Target, a 4Fe-4S Wbl-type domain-containing protein from Actinomadura: MTVHPSKLSLTSREALGFTEAECLYDPELHTGPEAVDESPEEEAARHLIATEVCLACPLLGQCLRRAVAGSPEPGIWGTFDAESLTAIIDDGNTADHALSEVA

Starting design, a 79-residue minibinder: SEELFEEFMKLYREAMREALRLARANPPQAPKIFKYYRQFRRLMVLFIRAFLRGDEEAAEKIMEKFEEAFDEFYDEFLN

This is the structural model for those sequences.
Amino acid sequence: MTVHPSKLSLTSREALGFTEAECLYDPELHTGPEAVDESPEEEAARHLIATEVCLACPLLGQCLRRAVAGSPEPGIWGTFDAESLTAIIDDGNTADHALSEVA
Amino acid sequence: SEELFEEFMKLYREAMREALRLARANPPQAPKIFKYYRQFRRLMVLFIRAFLRGDEEAAEKIMEKFEEAFDEFYDEFLN
């Protein structure tokens, strides 16, 4: 599992170039609360707030590349939940069908 | 190419930030704005898939569709 940028040690953040990541200031915003189950509505609201943080983050593209290069652990990576990114990686053959659906 | 990827990230960031800002500023219009928000996210998924498989032609077409969607959004809510 690829570790979420908000959970990287200081040494790892320096080595990987994530010292300016906005998610560092509130990791649970991106990876979810550990002590509380969220309702679907609470999760959706958290995802929107986390998305705004990612959009302000100077590392948006680097975050997405790190996530899609490996197996991202649960959380919000560059505006997307890890499950969605994993689906992108695993489902390369359906990319043409998905392009069709948008058109 | 790296230039295409970074250009798309810039467009995506701009479109998404504007959509969220306007949805908050205009609650009655928020449902319509969120239709564009979801479209922008869908196009990002398609772009990443095309980019990862090395299909630069598809990635460029997706970027063109994104620009069209953002132009429509801009004309409807920012002009």
């Amino acid at each position: 599992m690829t570790v979420h940028p908000s959970k990287l040690s200081l040494t790892s953040r320096e080595a990987l170039g994530f010292t300016e990541a906005e998610c560092l200031y509130d990791p649970e915003l991106h990876t979810g609360p550990e002590a509380v189950d969220e309702s679907p509505e609470e999760e959706a609201a958290r995802h929107l707030i986390a998305t705004e943080v990612c959009l302000a983050c100077p590392l948006l593209g680097q975050c997405l590349r790190r996530a899609v290069a490996g197996s991202p652990e649960p959380g919000i990576w560059g505006t997307f939940d890890a499950e969605s990114l994993t689906a992108i990686i695993d489902d390369g053959n359906t990319a043409d069908h998905a392009l069709s659906e948008v058109a | 190419s790296e230039e295409l990827f970074e250009e798309f990230m810039k467009l995506y960031r701009e479109a998404m930030r504007e959509a969220l800002r306007l949805a908050r500023a205009n609650p009655p219009q928020a449902p319509k704005i969120f239709k564009y928000y979801r479209q922008f996210r869908r196009l990002m998924v398609l772009f990443i898939r095309a980019f990862l498989r090395g299909d630069e032609e598809a990635a460029e077409k997706i970027m063109e569709k994104f620009e069209e969607a953002f132009d429509e959004f801009y004309d409807e809510f920012l002009n």

The site is largely helical. It combines a hydrophobic surface, including target Leu55, Leu60, Leu64, Phe80 and Ile88, with charged residues such as Glu52 and Arg65. The binder meets it with its first two helices.

Every structure and effect described here comes from computation, not measurement. Each mutant is compared with the baseline, the best design so far.

## Mutant 1

Is Glu2Asp with Tyr37Arg likely to strengthen binding?

Result: No, it is probably neutral. Asp2, though shorter than glutamate, keeps the salt bridge to target Arg65. Binder position 37 only grazes the target as either tyrosine or arginine. The starting design remains the baseline.

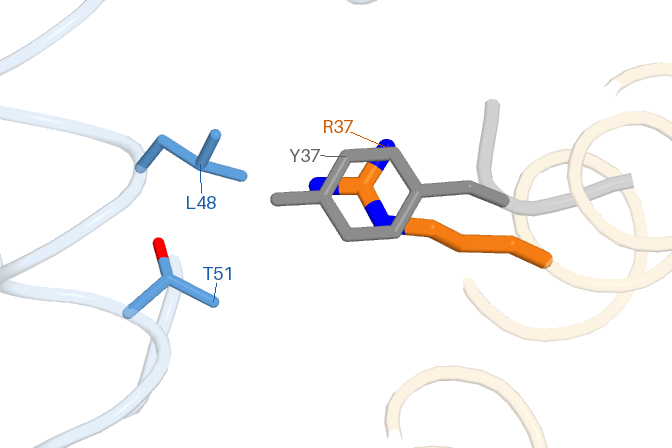
Tyr37Arg near target Leu48 and Thr51, with the old side chain gray, the new one orange and target residues blue. These views use one predicted model apiece and draw its polar contacts as dashes; the description keeps to bonds found in a majority of the models.

## Mutant 2

If the binder carried Leu20Lys, Arg24Glu and Ile62Leu, would binding get stronger?

Result: No, it is predicted to weaken. Lys20 gains a salt bridge to target Glu52, but Glu24 replaces the existing one with a like charge close by, a plausible source of repulsion. Binder position 62 loses only a marginal contact. The baseline stays.

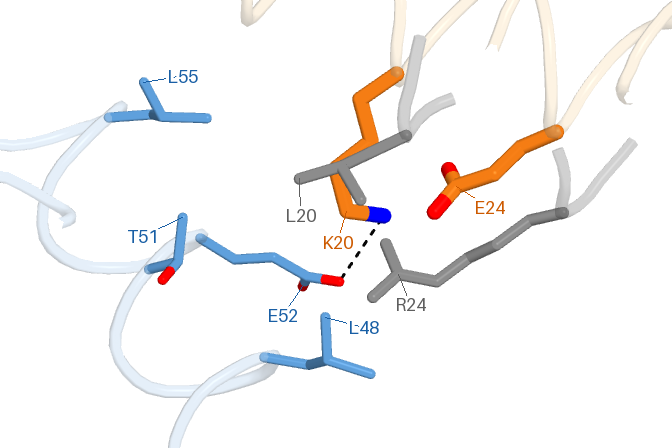
Leu20Lys and Arg24Glu beside target Leu48, Thr51, Glu52 and Leu55.

## Mutant 3

In the model, do Glu2Tyr, Met44His and Leu52Ile tighten or loosen the complex?

Result: They loosen it. Tyr2 lies against target Arg65 without glutamate's salt bridge, and His44 puts a more polar group on target Phe80. These changes may outweigh the reach of Ile52, which extends beyond target Val68 to Ile88, Ile89 and Gly92. None is kept.

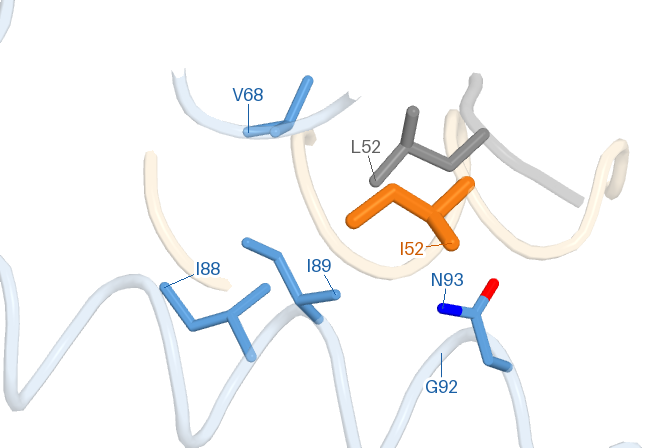
Leu52Ile among target Val68, Ile88, Ile89 and Gly92.

## Mutant 4

Do Glu6Asp and Lys65Thr compromise recognition of the target?

Result: No, predicted recognition improves. Glu6 has no lasting contact, whereas Asp6 forms a salt bridge with target Arg65, perhaps because its shorter chain places the charge better. Binder position 65 stays off the interface. Both mutations enter the baseline.

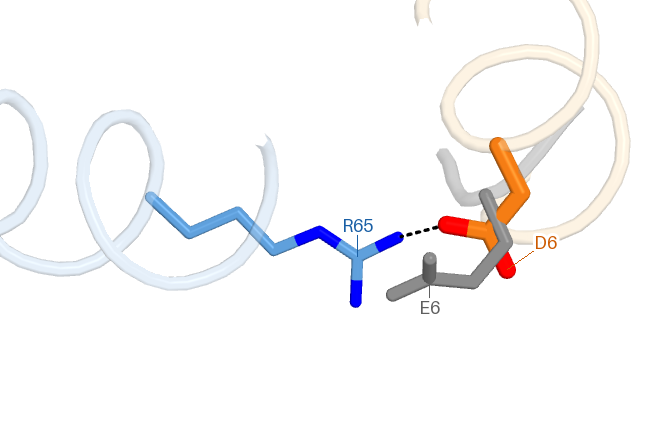
Glu6Asp beside target Arg65.

## Mutant 5

Can I order Leu20Phe, Phe34Leu and Leu52Tyr without expecting to lose binding?

Result: No, predicted binding drops sharply. Leu34 loses phenylalanine's contact with target Leu48. Yet Phe20 adds target Thr51 and Leu55, and Tyr52 adds target Ile89, so the contacts alone do not explain so large a drop. The new rings may fit poorly. The baseline stands.

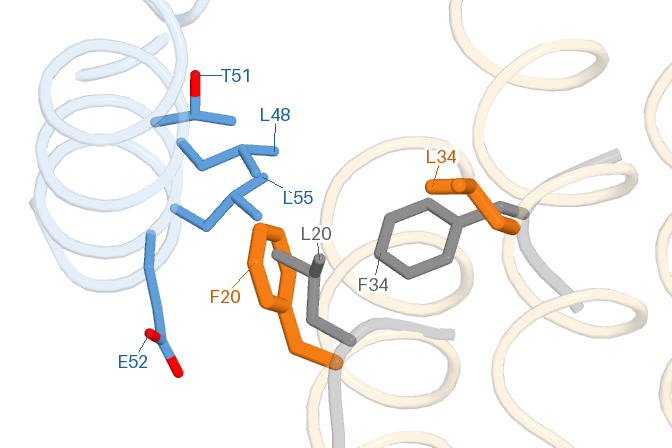
Leu20Phe and Phe34Leu near target Leu48, Thr51, Glu52 and Leu55.

## Mutant 6

Are Met9Val, Ile48Leu and Arg49Lys likely to strengthen binding?

Result: Yes, likely. Lys49 keeps arginine's contact with target Ile88 and adds a salt bridge to target Asp91. Val9 trades target Leu64 for Leu60 while staying on Gly61, and binder Leu48 rests on target Ile88 as isoleucine does. The new charge pair may help, but its share is not isolated. All three join the baseline.

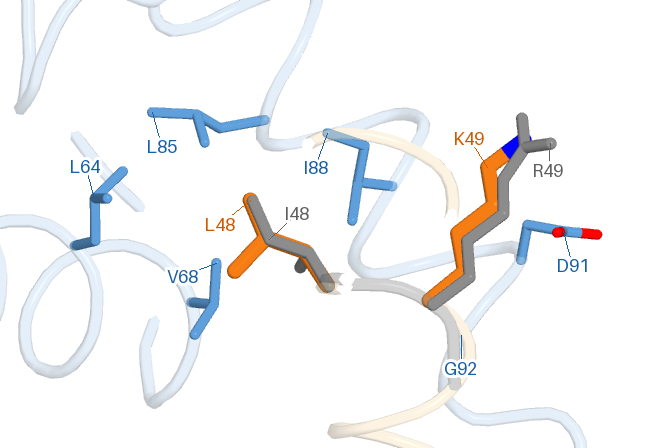
Arg49Lys and Ile48Leu near target Leu64, Val68, Ile88 and Asp91.

## Mutant 7

With Leu20Asn and Arg41Trp, would the binder hold the target more strongly?

Result: No, its modelled hold is far weaker. Small, polar Asn20 gives up leucine's packing against target Leu48 and Glu52. Trp41 contacts target Phe80 and Ser84 but loses arginine's hydrogen bond to the target Thr79 backbone. Either could be costly, and neither is kept.

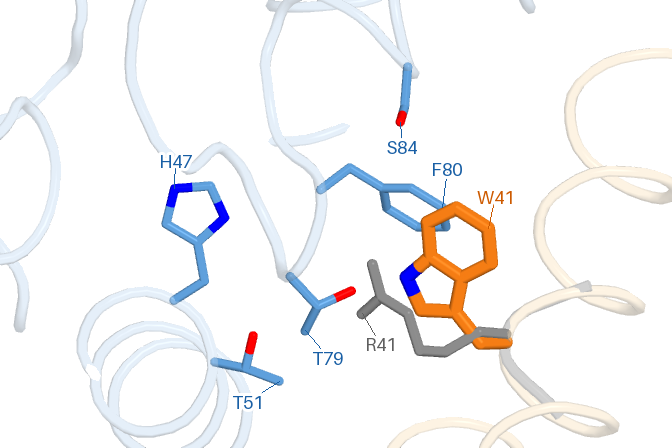
Arg41Trp near target Thr79, Phe80 and Ser84.

## Mutant 8

Do Arg41Tyr, Val45Ala and Thr65Lys tighten or loosen the modelled complex?

Result: Neither; it is about the same. Tyr41 loses the hydrogen bond to target Thr79 but stays on Phe80, and Ala45 still reaches target Phe80 and Ile88. Binder Lys65, like threonine, makes no lasting contact. The baseline is unchanged.

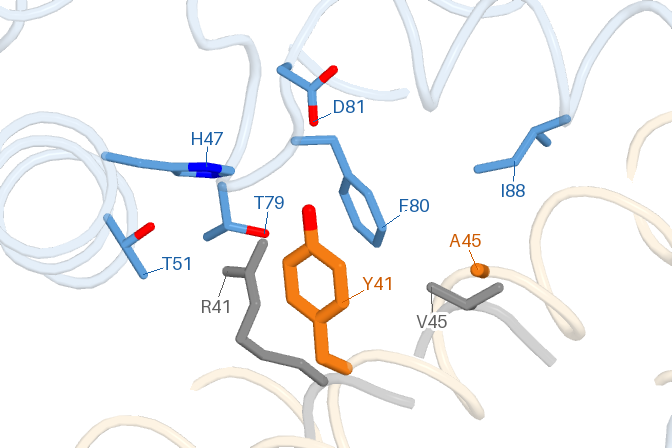
Arg41Tyr and Val45Ala near target Thr79, Phe80 and Ile88.

## Mutant 9

Do Arg41Tyr and Val45Ala alone compromise recognition?

Result: No, predicted recognition is essentially unaffected. Again the hydrogen bond goes, while binder Leu48 takes over from Tyr12 in touching target Phe80. The baseline stays. Since the outcome is alike with threonine or lysine at binder position 65, Asp6 is the likelier source of the gain in mutant 4.

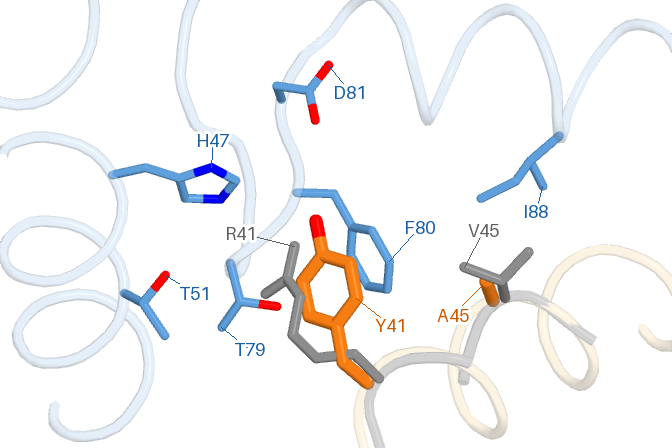
Arg41Tyr and Val45Ala beside target Thr79, Phe80 and Ile88.

## Mutant 10

Can I make Phe5Trp, Arg13Ile and Leu20Asn without expecting weaker binding?

Result: No, binding likely drops. Ile13 lies against target Leu55 and Leu60, but its side chain cannot replace arginine's hydrogen bonds to the backbone of target Leu55 and Cys57. Asn20 again makes only glancing contact. Trp5 adds target Leu64, while binder Asp6 loses its salt bridge. None is carried forward.

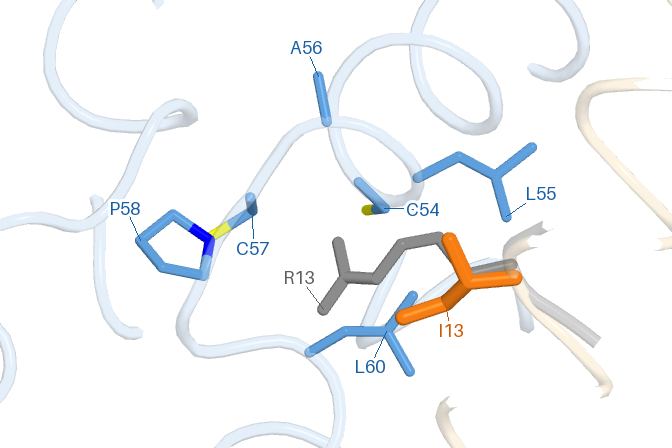
Arg13Ile near target Leu55, Cys57 and Leu60.

## Mutant 11

Are Glu2Trp, Phe5Asn and Tyr37Val likely to strengthen binding?

Result: No, they probably weaken it. Asn5 loses the ring's contacts with target Gly61 and Arg65, plausibly leaving a gap. Trp2 leans on target Arg65 where the baseline's Glu2 makes a backbone hydrogen bond, and Val37 loses tyrosine's faint contacts. The baseline holds.

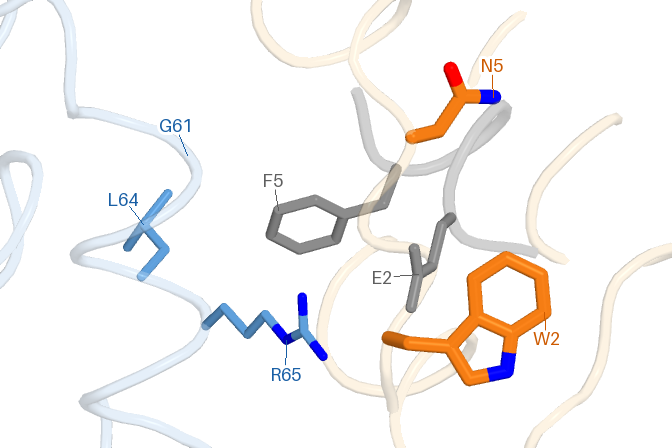
Phe5Asn and Glu2Trp near target Gly61, Leu64 and Arg65.

## Mutant 12

If the binder carried Lys10Glu and Arg24Lys, would binding get stronger?

Result: No, predicted binding stays about the same. Lys24 preserves the salt bridge to target Glu52, suggesting that either positive side chain serves. The charge reversal at binder position 10 lies off the interface. Neither is adopted.

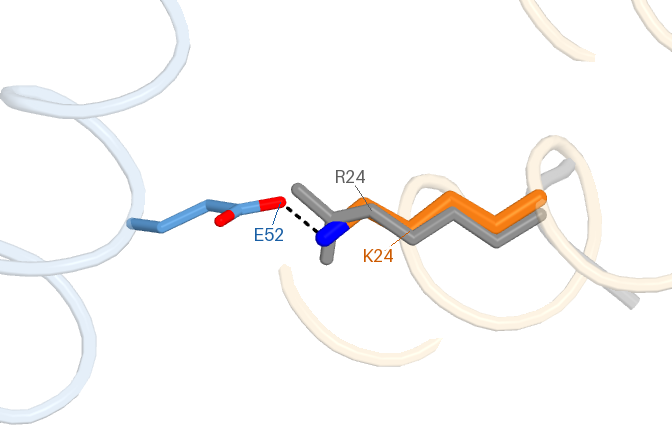
Arg24Lys beside target Glu52.

## Mutant 13

Do Phe5Leu, Tyr37Arg and Arg41Ala tighten or loosen the modelled complex?

Result: They loosen it greatly. Leu5 leaves target Gly61 and only brushes Arg65. Ala41 loses the hydrogen bond to target Thr79, and the binder shifts, bringing Arg37 onto target Phe80. Binder Asp6 loses its salt bridge, and Tyr12 its packing on target Thr79 and Phe80. Shrinking two interface side chains together may unseat the helices. The baseline stays.

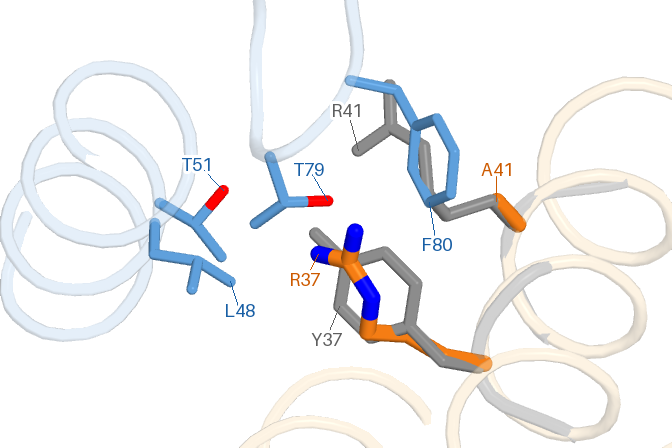
Arg41Ala and Tyr37Arg near target Thr79 and Phe80, with the old binder laid onto the new pose.

## Mutant 14

Do Asp6Trp, Met16Val and Val45Ile compromise recognition?

Result: Yes, predicted recognition suffers. Trp6 trades the salt bridge with target Arg65 for contact with target Gly61 and Gln62. Val16 stays on target Leu55, and Ile45 on target Phe80 and Ile88. The lost charge pair is the clearest suspect, though it is not isolated. None is kept.

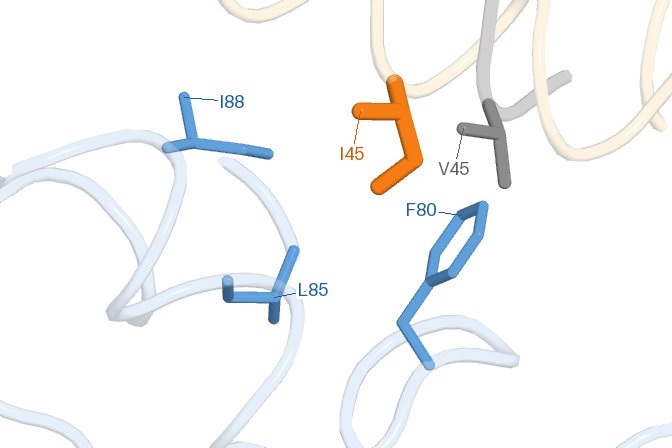
Val45Ile among target Phe80, Leu85 and Ile88.

## Mutant 15

Can I order Arg24Lys with Asp75Asn and expect to keep binding?

Result: Yes, predicted binding holds steady. Lysine again replaces arginine in the pairing with target Glu52, and binder position 75, on the third helix, has no lasting contact before or after. The baseline is unchanged.

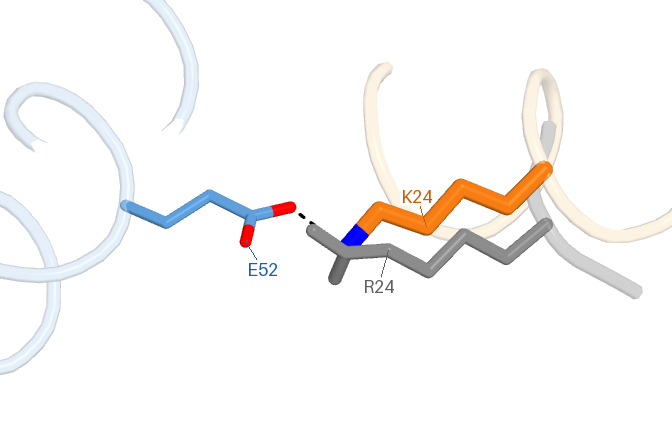
Arg24Lys next to target Glu52.

## Mutant 16

Are Tyr12Asp and Lys49Gln likely to strengthen binding?

Result: No, they probably weaken it severely. Asp12 loses tyrosine's packing on target Leu55, Thr79 and Phe80, and its hydrogen bond to Thr79. A short, charged side chain seems ill suited to this largely hydrophobic patch. Neutral Gln49 moves from target Ile88 to Ile89 and loses the Asp91 salt bridge. The baseline stands.

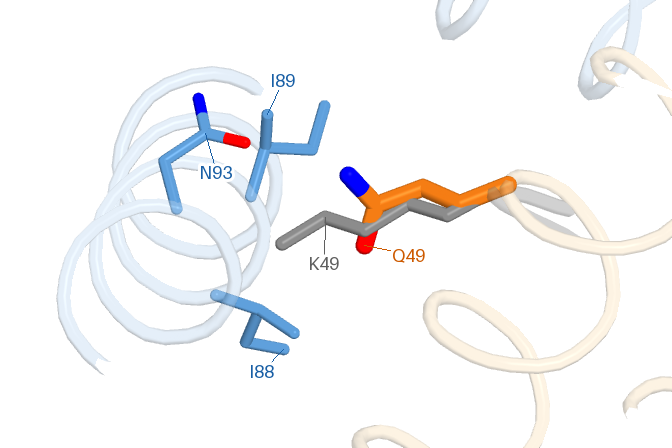
Lys49Gln near target Ile88, Ile89 and Asn93, with the old binder laid onto the new pose.

## Mutant 17

With Glu3Ala and Asn26Arg, would binding get stronger?

Result: No, it is expected to stay about the same. Neither binder position, one in the first helix and one in a loop, keeps in contact with the target before or after. Neither mutation is adopted.

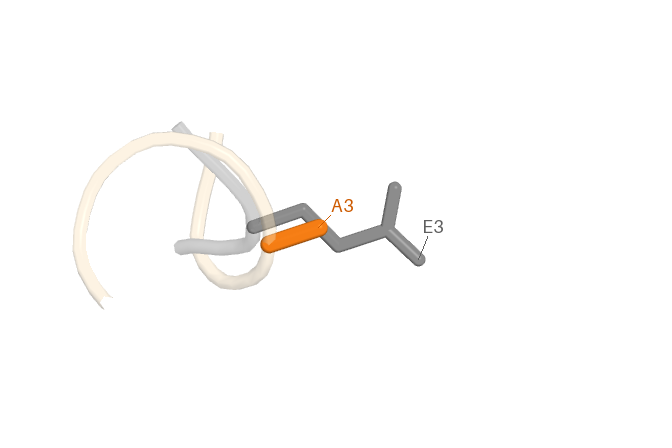
Glu3Ala, with no target residue near enough to draw.

## The best design

Mutant 6 is the best overall, carrying Glu6Asp, Met9Val, Ile48Leu, Arg49Lys and Lys65Thr. Its predicted binding is far better than the starting design's, and its interface is modelled with confidence.

Final sequence: SEELFDEFVKLYREAMREALRLARANPPQAPKIFKYYRQFRRLMVLFLKAFLRGDEEAAEKIMETFEEAFDEFYDEFLN

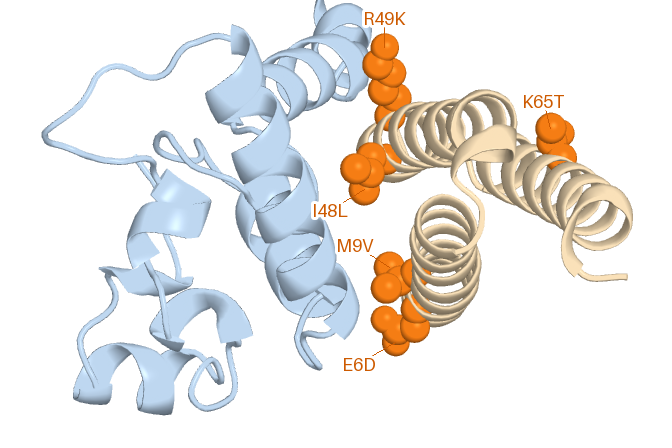
The whole final complex, with the target pale blue, the binder pale orange and side chains that differ from the start as orange spheres.

## What this target wants

The predictions favor a hydrophobic center bordered by matched charges, though every mutant combines changes, so single-position preferences are inferred.

On the first helix, they favor aromatic Phe5 against target Gly61 and Arg65, Tyr12 on target Leu55, Thr79 and Phe80, and Arg13 bonding to the target backbone. Hydrophobic Val9, Met16 and Leu20 cover target Leu60, Leu55 and Leu48, respectively. On the second helix, nonpolar Met44, Val45, Leu48 and Leu52 cover the surface around target Phe80 and Ile88. Binder position 41 suits arginine, or tyrosine when paired with Ala45.

The favored charges are binder Asp6 for target Arg65, arginine or lysine at binder position 24 for target Glu52, and binder Lys49 for target Asp91.

The predictions argue against an acid facing target Glu52, smaller side chains at binder positions 5 and 12, and polar replacements for Leu20. They also warn against trading salt bridges for aromatic bulk, since a side chain that touches more of the target does not necessarily improve predicted binding.